# Substitution variants of an antibody Fv against a sialate O-acetylesterase domain-containing protein

The starting design was an antibody Fv modelled with both chains against helices, a strand and neighbouring loops of a sialate O-acetylesterase domain-containing protein. Binding was never measured, and every structure and outcome described here is a computational prediction.

Target sequence: MAGFLWWQGDKDRYNAAHSAMYGKNLVQLFKALRKEFNAPKAKMVVATLGQTDKDEATGNEKMIIDGMFAFGKAYPGEAAVVYTHPLSMGSSSNAHYGGNAKTYMNVGLGMGAAMVELLKGAK

Starting design: VH: QVQLQQSGPRLVRPSQTLSLTCAISGDSVSTYGVLWNWIRQSPSRGLEWLGYTGYLNDWRNDYAVSVKSRITVNPDTSRNQFTLQLNSVTPEDTALYYCARRVFTLPTQYWGQGTLVTVSS VL: QSALTQPASVSGSPGQSITISCTGTSSIKLSRKFVSWYQQHPDKAPKVLLYYDDVRFSGVSSRFSGSKSGNTASLTISGLQAEDQADYHCSSESSDLRTVFGGGTKLTVL

Predicted starting complex, target first:
């Protein structure tokens, strides 16, 4: 088991308590996944919500993206955060990006690229 | 083991085009999520980001406002390199030019060796 | 004119701690952006020290630490050593993937 990919958090932005705990919840999730899969060396990549502009975010969206980056900072070399707002440029944005397959492919490619960088840096 | 090797002229006359090339080994210029940057350094301005080319959801370019009207950065997938063209140079463009690799989620990790370009008559 | 303001020079003696500041502008608000720090020895390209304000890059000594408050980020070097004598640059990246640098700070170890 080389690693875990996580791209979720849209529902949490409707709940201030969930938003505030998002980073801590990611830490617990990562520890639980490593334990459940008996994969103590597995890496984790977290993708941000594509609608969130990190320079402009406020409120619950800011708490979630800050929590994601706080998680990445807690696990240098073991976890990475992919900021996906630039990967959703040029697509019609709405819930699920209007079903735009190119945006999903780009996010998947970005997460894959981040995982490759983590696995290279494991040295 | 990414390495960046720069080439190009070290003396350019005013009003001409400054052209530099950055050859890439240990990676591909088309690697998804990598920004291939040009950055210059001078005593008066320090480090100054000029622009990048990179493949994200399409080939993407962006440039610093200060040079946007004169600069082009292009990938060359067949030679695995990228280039800088800066038009209509003046002595103010005299600087040490670096090419650099940045994964878009991280700071700039890999830098070329630097090319000191002098613009004078 | 650099986009981020750093002192031109700082100095310290071996074993002391020093702090280098990096201040944004009204249009470049560091409270909303991550700051990176680079070390540059003479005739060499910059090397990453810190990113995300305070995360040390792989292999960087714990003597280097970062912090940020409001529109000012700081690099602190504790237990100064002769090899710390170098130029230090801050940078920030915008959400549109543009980069800006500070003017650089020359550290002299006395």
């Amino acid at each position: 088991m080389a690693g875990f990919l996580w791209w979720q958090g849209d529902k949490d932005r409707y709940n201030a308590a969930h938003s505030a705990m998002y980073g801590k919840n990611l830490v617990q999730l990562f520890k639980a996944l490593r334990k459940e899969f008996n994969a103590p060396k597995a890496k984790m990549v977290v993708a941000t919500l594509g609608q969130t502009d990190k320079d402009e975010a406020t409120g619950n969206e800011k708490m979630i993206i800050d929590g994601m980056f706080a998680f990445g900072k807690a696990y240098p070399g073991e976890a990475a955060v992919v900021y996906t707002h630039p990967l959703s440029m040029g697509s019609s944005s709405n819930a699920h990006y209007g079903g735009n397959a190119k945006t999903y492919m780009n996010v998947g490619l970005g997460m894959g690229a981040a995982m490759v960088e983590l696995l290279k840096g494991a040295k | 083991q990414v390495q960046l090797q720069q080439s190009g002229p070290r003396l350019v006359r005013p009003s001409q085009t400054l052209s530099l090339t950055c050859a890439i080994s240990g990676d591909s210029v088309s690697t998804y999520g990598v920004l291939w940057n040009w950055i210059r350094q001078s005593p008066s301005r320090g480090l100054e980001w000029l622009g990048y080319t990179g493949y994200l959801n399409d080939w993407r370019n962006d440039y610093a406002v200060s040079v946007k009207s004169r600069i082009t950065v292009n990938p060359d997938t067949s030679r695995n390199q990228f280039t800088l063209q800066l038009n209509s140079v003046t002595p103010e463009d005299t600087a040490l030019y670096y090419c650099a690799r940045r994964v878009f989620t991280l700071p700039t990790q890999y830098w070329g060796q630097g090319t000191l370009v002098t613009v004078s008559s | 004119q650099s986009a981020l303001t750093q002192p031109a020079s700082v100095s310290g003696s071996p074993g002391q701690s020093i702090t280098i500041s990096c201040t944004g502008t009204s249009s470049i608000k560091l409270s909303r952006k991550f700051v990176s720090w680079y070390q540059q020895h003479p005739d060499k390209a910059p090397k990453v020290l810190l990113y995300y304000d305070d995360v040390r890059f792989s292999g960087v000594s714990s003597r280097f630490s970062g912090s940020k408050s409001g529109n000012t980020a700081s690099l602190t070097i504790s237990g100064l050593q002769a090899e710390d004598q170098a130029d230090y640059h801050c940078s920030s990246e915008s959400s549109d993937l543009r980069t800006v640098f500070g003017g650089g700070t020359k550290l002299t170890v006395l």

Residues are numbered sequentially along each chain, not by an antibody scheme. Binder residues are labelled heavy or light, and all others belong to the target.

The heavy chain covered a largely nonpolar patch. Heavy Tyr32 lay against target Asn106, Leu109 and Gly110, and heavy Phe104 against target Val82 and Leu87. Around this patch, heavy Asp58 paired with target Lys102 and heavy Arg101 with target Glu117. Light Phe34, Tyr52 and Asp54 met the helical surface bearing target Phe69 and Lys73, while CDR-L1 and CDR-L3 made polar contacts with the target loop around Asp55. Each variant was made from, and compared with, the running best.

## 1. Heavy D58Y

Heavy D58Y left predicted binding about the same and was not kept. In CDR-H2, the aspartate had formed a salt bridge with target Lys102, whereas the tyrosine only grazed Pro86 and Met89. The bridge therefore seemed to contribute little, as is common for ion pairs that compete with water.

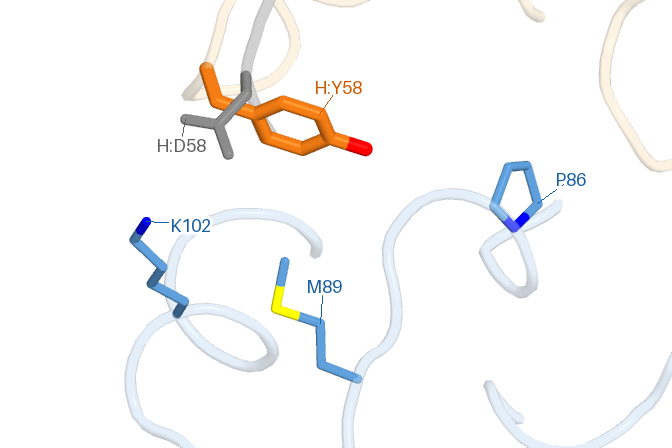
Heavy D58Y with target Pro86, Met89 and Lys102, showing the old side chain in gray, the new one in orange and target residues in blue. Throughout, dashed lines are the polar contacts of just the one model drawn; only those that persist from model to model count as bonds in the text.

## 2. Heavy V103F

Heavy V103F gave a better predicted binder, which became the running best. Valine at this CDR-H3 position had reached only target Glu117. Phenylalanine kept that contact and extended to Ala113 and Ala114. Alanines leave a low, nonpolar surface on a helix, and the broad ring probably covered an area that valine was too short to reach.

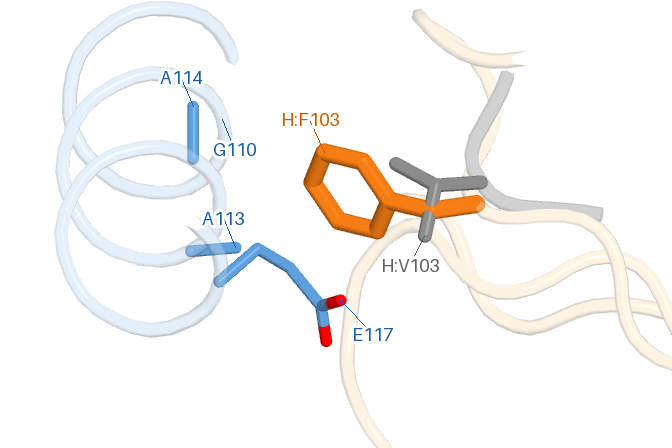
Heavy V103F with target Gly110, Ala113, Ala114 and Glu117.

## 3. Heavy N57S and F103H, light K33Y and F34P

Combining heavy N57S and F103H with light K33Y and F34P produced a far poorer predicted binder, which was set aside. It could not be placed reliably on the target, so only the former contacts could be read. Heavy Asn57 had hydrogen-bonded to target Asn106, heavy Phe103 had covered the alanine pair, light Lys33 had paired with target Asp55, and light Phe34 had rested on target Phe69. Disturbing both chains at once may have cost too much, and proline could also have distorted CDR-L1.

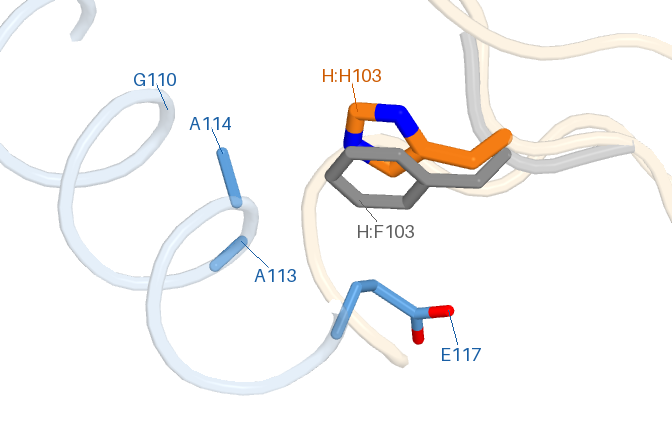
Heavy F103H, superposed on the earlier design's pose, with target Gly110, Ala113, Ala114 and Glu117.

## 4. Light R56Q

With light R56Q, predicted binding was essentially unchanged, and the running best stood. Neither side chain at this CDR-L2 position made lasting contact with the target. Elsewhere, the hydrogen bond from heavy Asn57 to target Asn106 disappeared without evident cost.

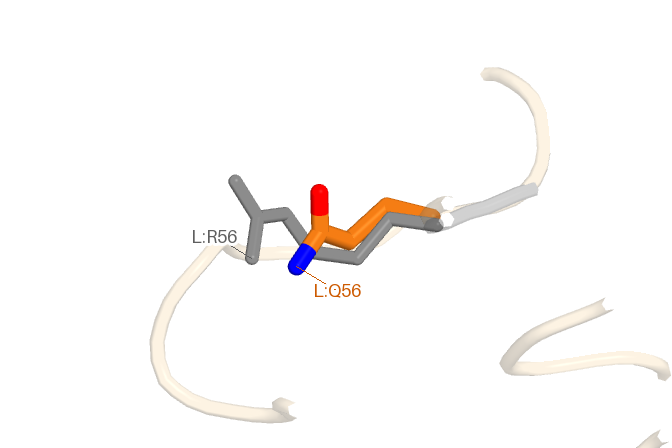
Light R56Q, with no target residue near enough to be drawn.

## 5. Heavy F103K

The heavy F103K variant was a poorer predicted binder, so phenylalanine stayed. Lysine formed a salt bridge with target Glu117 but gave up Ala113 and Ala114, and heavy Arg101 lost its own bridge to the same glutamate. One ion pair thus replaced another while nonpolar packing was lost, which probably explained the decline. New packing of light Lys33 against target Asp55 and relief of a like-charge approach between light Arg32 and target Lys62 did not compensate.

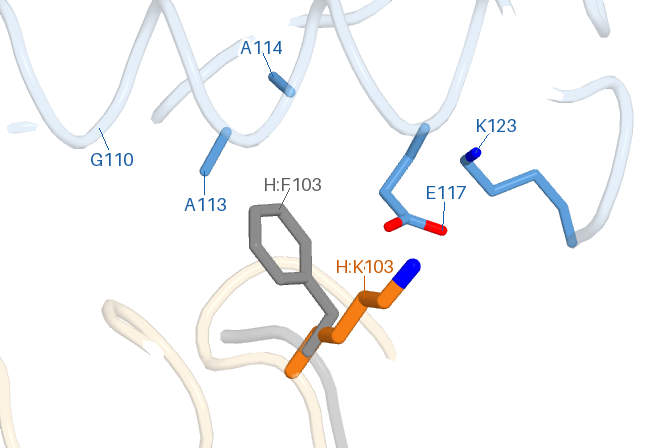
Heavy F103K with target Gly110, Ala113, Ala114, Glu117 and Lys123.

## 6. Heavy R101K and F103M, light R32S and E93Q

Heavy R101K and F103M, together with light R32S and E93Q, made a much poorer predicted binder and were dropped. No dependable binding arrangement emerged. In the running best, the two heavy residues had engaged the target helix around Glu117, light Arg32 had hydrogen-bonded to the backbone of target Ala57, and the backbone of light Glu93 had bonded to target Lys54. Flexible methionine may have stood in badly for the flat ring, but its effect could not be separated from the others.

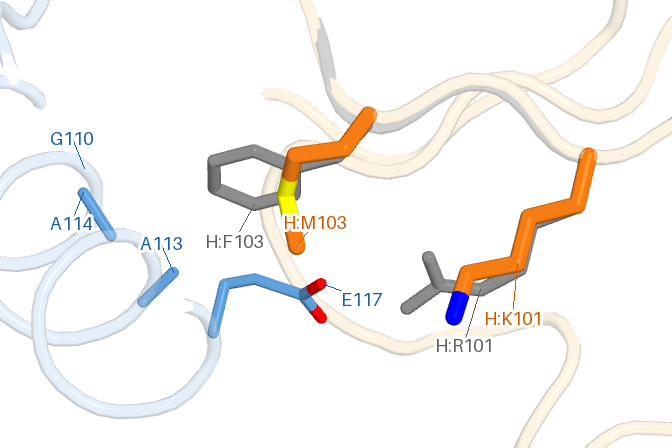
Heavy F103M and R101K, superposed on the earlier design's pose, with target Gly110, Ala113, Ala114 and Glu117.

## 7. Heavy N57G, light R32K

Pairing heavy N57G with light R32K yielded a better predicted binder, and both substitutions were carried forward. In CDR-H2, glycine gave up the asparagine's hydrogen bond and packing with target Asn106, remaining only marginally in touch with it and Lys102. In CDR-L1, arginine had bonded to the backbone of target Ala57 but sat near the positive charge of Lys62, whereas lysine formed a salt bridge with target Glu56. Exchanging repulsion for attraction may have helped, as may glycine's backbone freedom, but neither substitution was made alone.

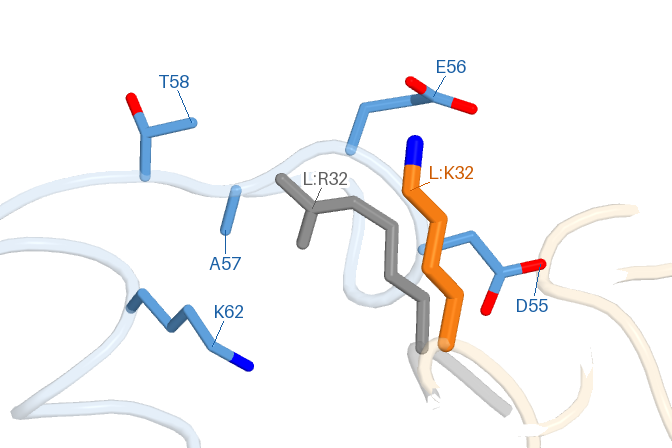
Light R32K with target Asp55, Glu56, Ala57, Thr58 and Lys62.

## 8. Heavy F103L, light F34L, Y51R and D54E

A far poorer predicted binder resulted from heavy F103L with light F34L, Y51R and D54E, and none was retained. Heavy Leu103 reached target Glu117 but neither alanine. Nearby, heavy Tyr32 lost its packing with target Leu87 and Ala113, and heavy Thr105 moved from target Tyr83 to Val82.

The light chain lost little. Light Leu34 still met target Phe69, and light Glu54 kept the bridge to target Lys73, now joined by light Asp53. In the framework, light Arg51 skimmed target Gly77 where tyrosine had skimmed Pro76. Thinner heavy-chain packing was therefore a plausible cause, though not an isolated one.

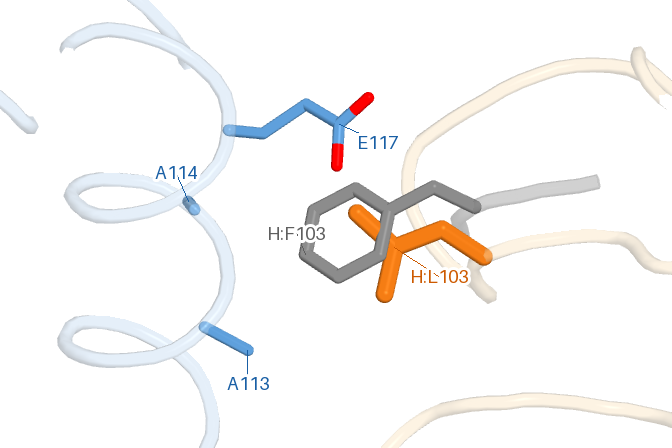
Heavy F103L with target Ala113, Ala114 and Glu117.

## 9. Heavy G57I and F104P, light S94T and S95R

The variant carrying heavy G57I and F104P with light S94T and S95R was a much poorer predicted binder and was discarded. Heavy Ile57 gained packing against target Leu87, Met89 and Asn106, but heavy Pro104 kept none of the ring's contacts with target Val82, Leu87 and Gly110. In CDR-L3, light Arg95 replaced serine's hydrogen bonds to target Asp53 and Asp55 with a salt bridge to Asp53, and light Thr94 lost an already marginal contact. Hydrogen bonds from heavy Tyr32, heavy Arg60 and light Glu93 also vanished. Together, these losses appeared to outweigh the new contacts.

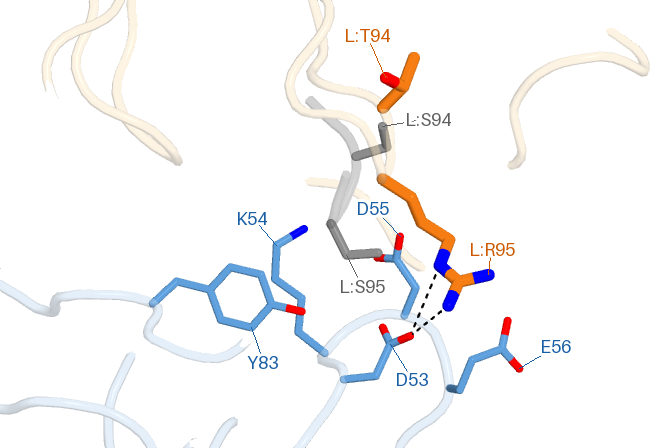
Light S95R and S94T with target Asp53, Lys54, Asp55, Glu56 and Tyr83.

## 10. Heavy Y32F and R101Y, light F34M and L97N

Heavy Y32F and R101Y with light F34M and L97N gave a better predicted binder, which took over as the running best. In CDR-H1, heavy Phe32 stayed against target Leu87, Asn106, Leu109 and Gly110, but lacked tyrosine's hydrogen bonds to Asn106 and its contact with Ala113. Heavy Tyr101 only brushed target Glu117, giving up the salt bridge but also removing a positive charge from beside target Lys120. Light Met34 still lay on target Phe69, while light Asn97 let go of target Pro86. Elsewhere, light Lys33 gained packing with target Asp55, and heavy Asp27 approached the like-charged Glu117.

These contacts did not readily explain the gain. Less repulsion from target Lys120, or no longer having to bury a hydroxyl, may have contributed.

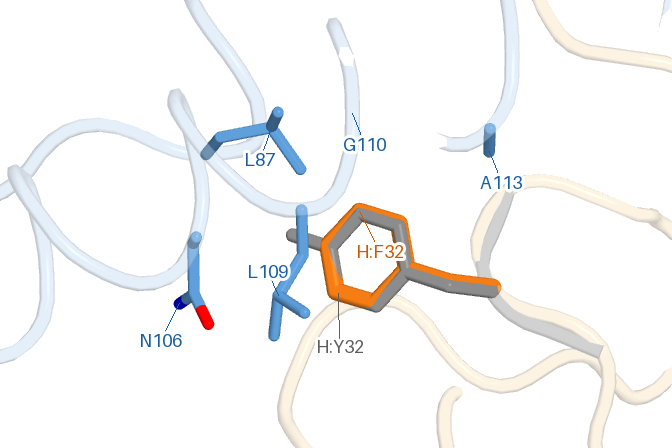
Heavy Y32F with target Leu87, Asn106, Leu109, Gly110 and Ala113.

## 11. Heavy G26I, F32W and Y101I, light Y52R

Introducing heavy G26I, F32W and Y101I with light Y52R made the Fv a far poorer predicted binder, and the running best was unchanged. The variant's position on the target was uncertain. Heavy Gly26 and Tyr101 had offered little or no contact, whereas heavy Phe32 had occupied the nonpolar patch and light Tyr52 had lain against target Phe69 and Lys73. Tryptophan may have been too bulky, arginine may have been repelled by target Lys73, or losing glycine may have strained CDR-H1.

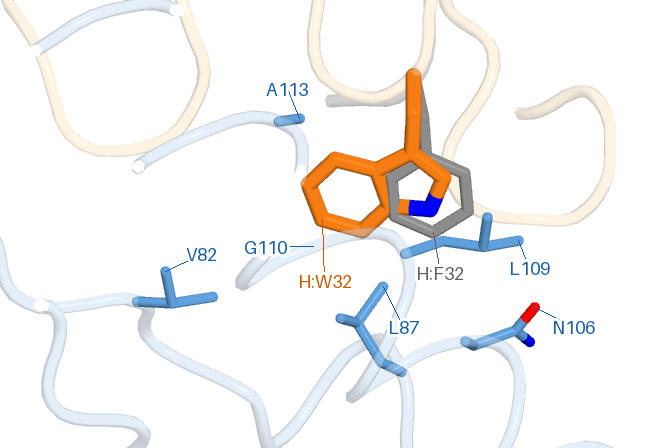
Heavy F32W, superposed on the earlier design's pose, with target Val82, Leu87, Asn106, Leu109, Gly110 and Ala113.

## 12. Heavy F103H and T105S

Heavy F103H with T105S was a much poorer predicted binder and was not taken further. No trustworthy model of the complex was obtained. Beforehand, heavy Phe103 had covered target Ala113, Ala114 and Glu117, and heavy Thr105 had rested against target Tyr83. Both replacements were smaller and more polar, suggesting that CDR-H3 needed its nonpolar surface, although the share of each remained unknown.

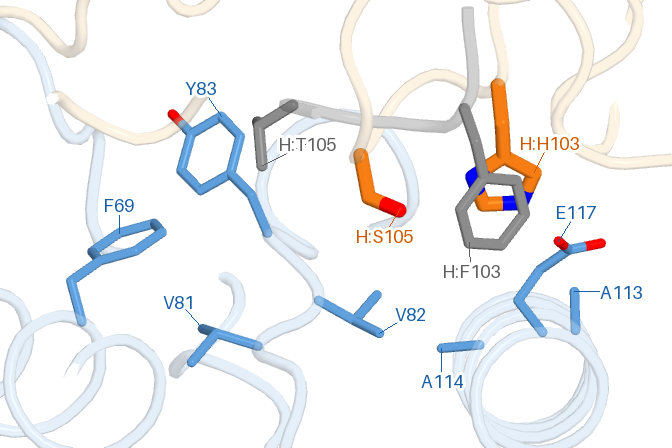
Heavy F103H and T105S with target Phe69, Val81, Val82, Tyr83, Ala113, Ala114 and Glu117.

## 13. Light D54I

On its own, light D54I produced a far poorer predicted binder, and aspartate was retained. This CDR-L2 residue had formed a salt bridge with target Lys73, whereas isoleucine found no stable partner. The Fv shifted on the target, and the backbone of light Tyr52 lost its hydrogen bond to the same lysine. Although heavy Asp27 moved away from target Glu117, that relief did not offset the loss. Unlike the bridge removed in variant 1, this one appeared to hold the binder in position.

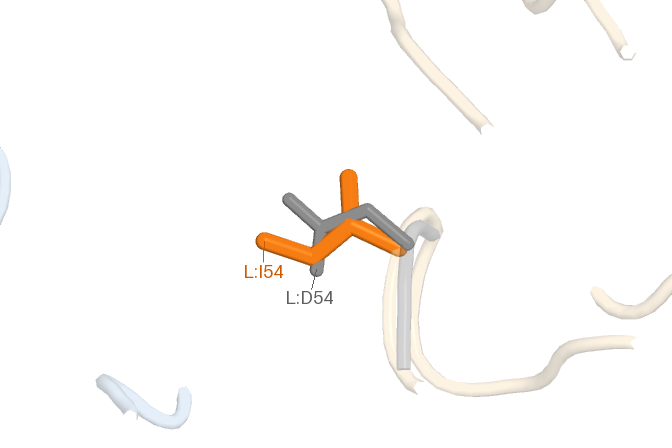
Light D54I, with the old binder superposed on the new pose and no target residue near enough to be drawn.

## 14. Light K32R

Light K32R, which restored the starting residue, gave a comparable predicted binder and was not adopted. By this stage the lysine no longer paired with target Glu56 and only skirted Lys54 and Asp55. Arginine hydrogen-bonded to the backbone of target Asp55 and Ala57 but again approached Lys62, effects that may have cancelled. This cautioned against crediting lysine alone for variant 7.

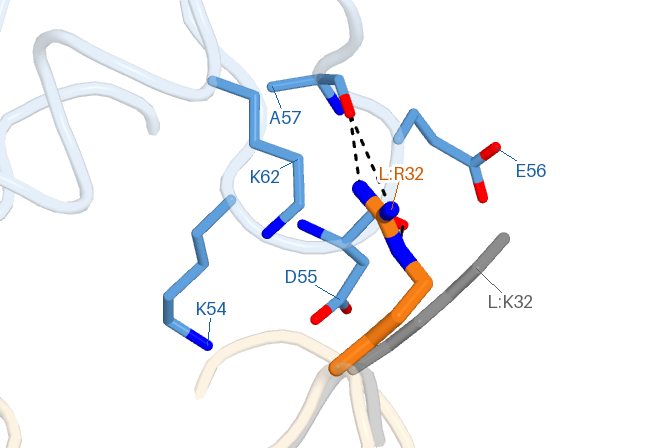
Light K32R with target Lys54, Asp55, Glu56, Ala57 and Lys62.

## 15. Light Y52F

Light Y52F led to a poorer predicted binder, so tyrosine remained. Phenylalanine preserved both the packing of CDR-L2 against target Phe69 and Lys73 and the backbone hydrogen bond to Lys73. The contacts thus left the preference for the hydroxyl unexplained.

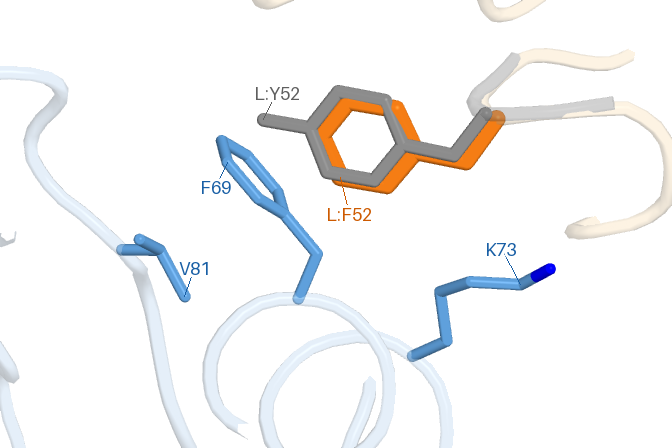
Light Y52F with target Phe69, Lys73 and Val81.

## The overall best and what the target favored

Variant 10 was the overall best, a far better predicted binder than the starting design, with a confidently modelled interface. It carried heavy Y32F, N57G, R101Y and V103F, and light R32K, F34M and L97N.

Final design: VH: QVQLQQSGPRLVRPSQTLSLTCAISGDSVSTFGVLWNWIRQSPSRGLEWLGYTGYLGDWRNDYAVSVKSRITVNPDTSRNQFTLQLNSVTPEDTALYYCAYRFFTLPTQYWGQGTLVTVSS VL: QSALTQPASVSGSPGQSITISCTGTSSIKLSKKMVSWYQQHPDKAPKVLLYYDDVRFSGVSSRFSGSKSGNTASLTISGLQAEDQADYHCSSESSDNRTVFGGGTKLTVL

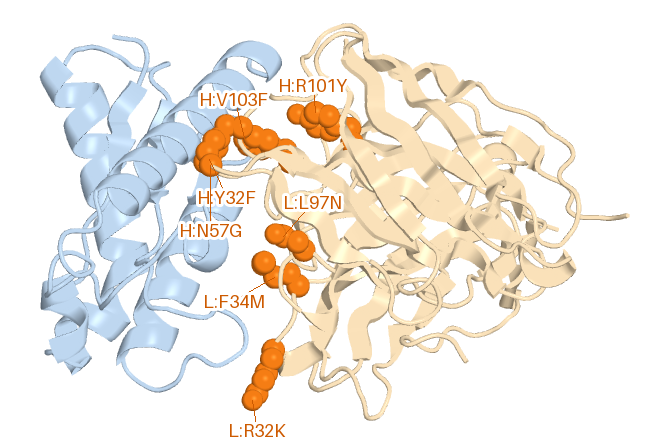
The whole final complex, with the target in pale blue, the binder in pale orange and side chains that differ from the start as orange spheres.

On the heavy chain, the predictions favored aromatic rings over the nonpolar surface formed by target Val82, Leu87 and the helix from Asn106 to Glu117. The evidence was clearest for heavy Phe103, which covered target Ala113 and Ala114 and outperformed valine and lysine in single substitutions. Heavy Phe32 and Phe104 completed this cover, though both positions were changed only alongside others.

On the light chain, the predictions favored an acidic residue at position 54 to pair with target Lys73, and tyrosine over phenylalanine at position 52. Methionine or phenylalanine at light position 34 suited target Phe69. The charged target loop was met by complementary side chains, with light Lys33 against target Asp55 and light Glu93 and Asp96 against target Lys54. Heavy position 58 and light positions 32 and 56 tolerated the single substitutions tried.

The predictions argued against trading the ring at heavy position 103 for a charge, replacing light Asp54 with a nonpolar residue, or removing the hydroxyl of light Tyr52. Less certainly, because these came only in combinations, they also disfavored proline in place of a contacting aromatic residue and smaller, more polar side chains on the packing face of CDR-H3.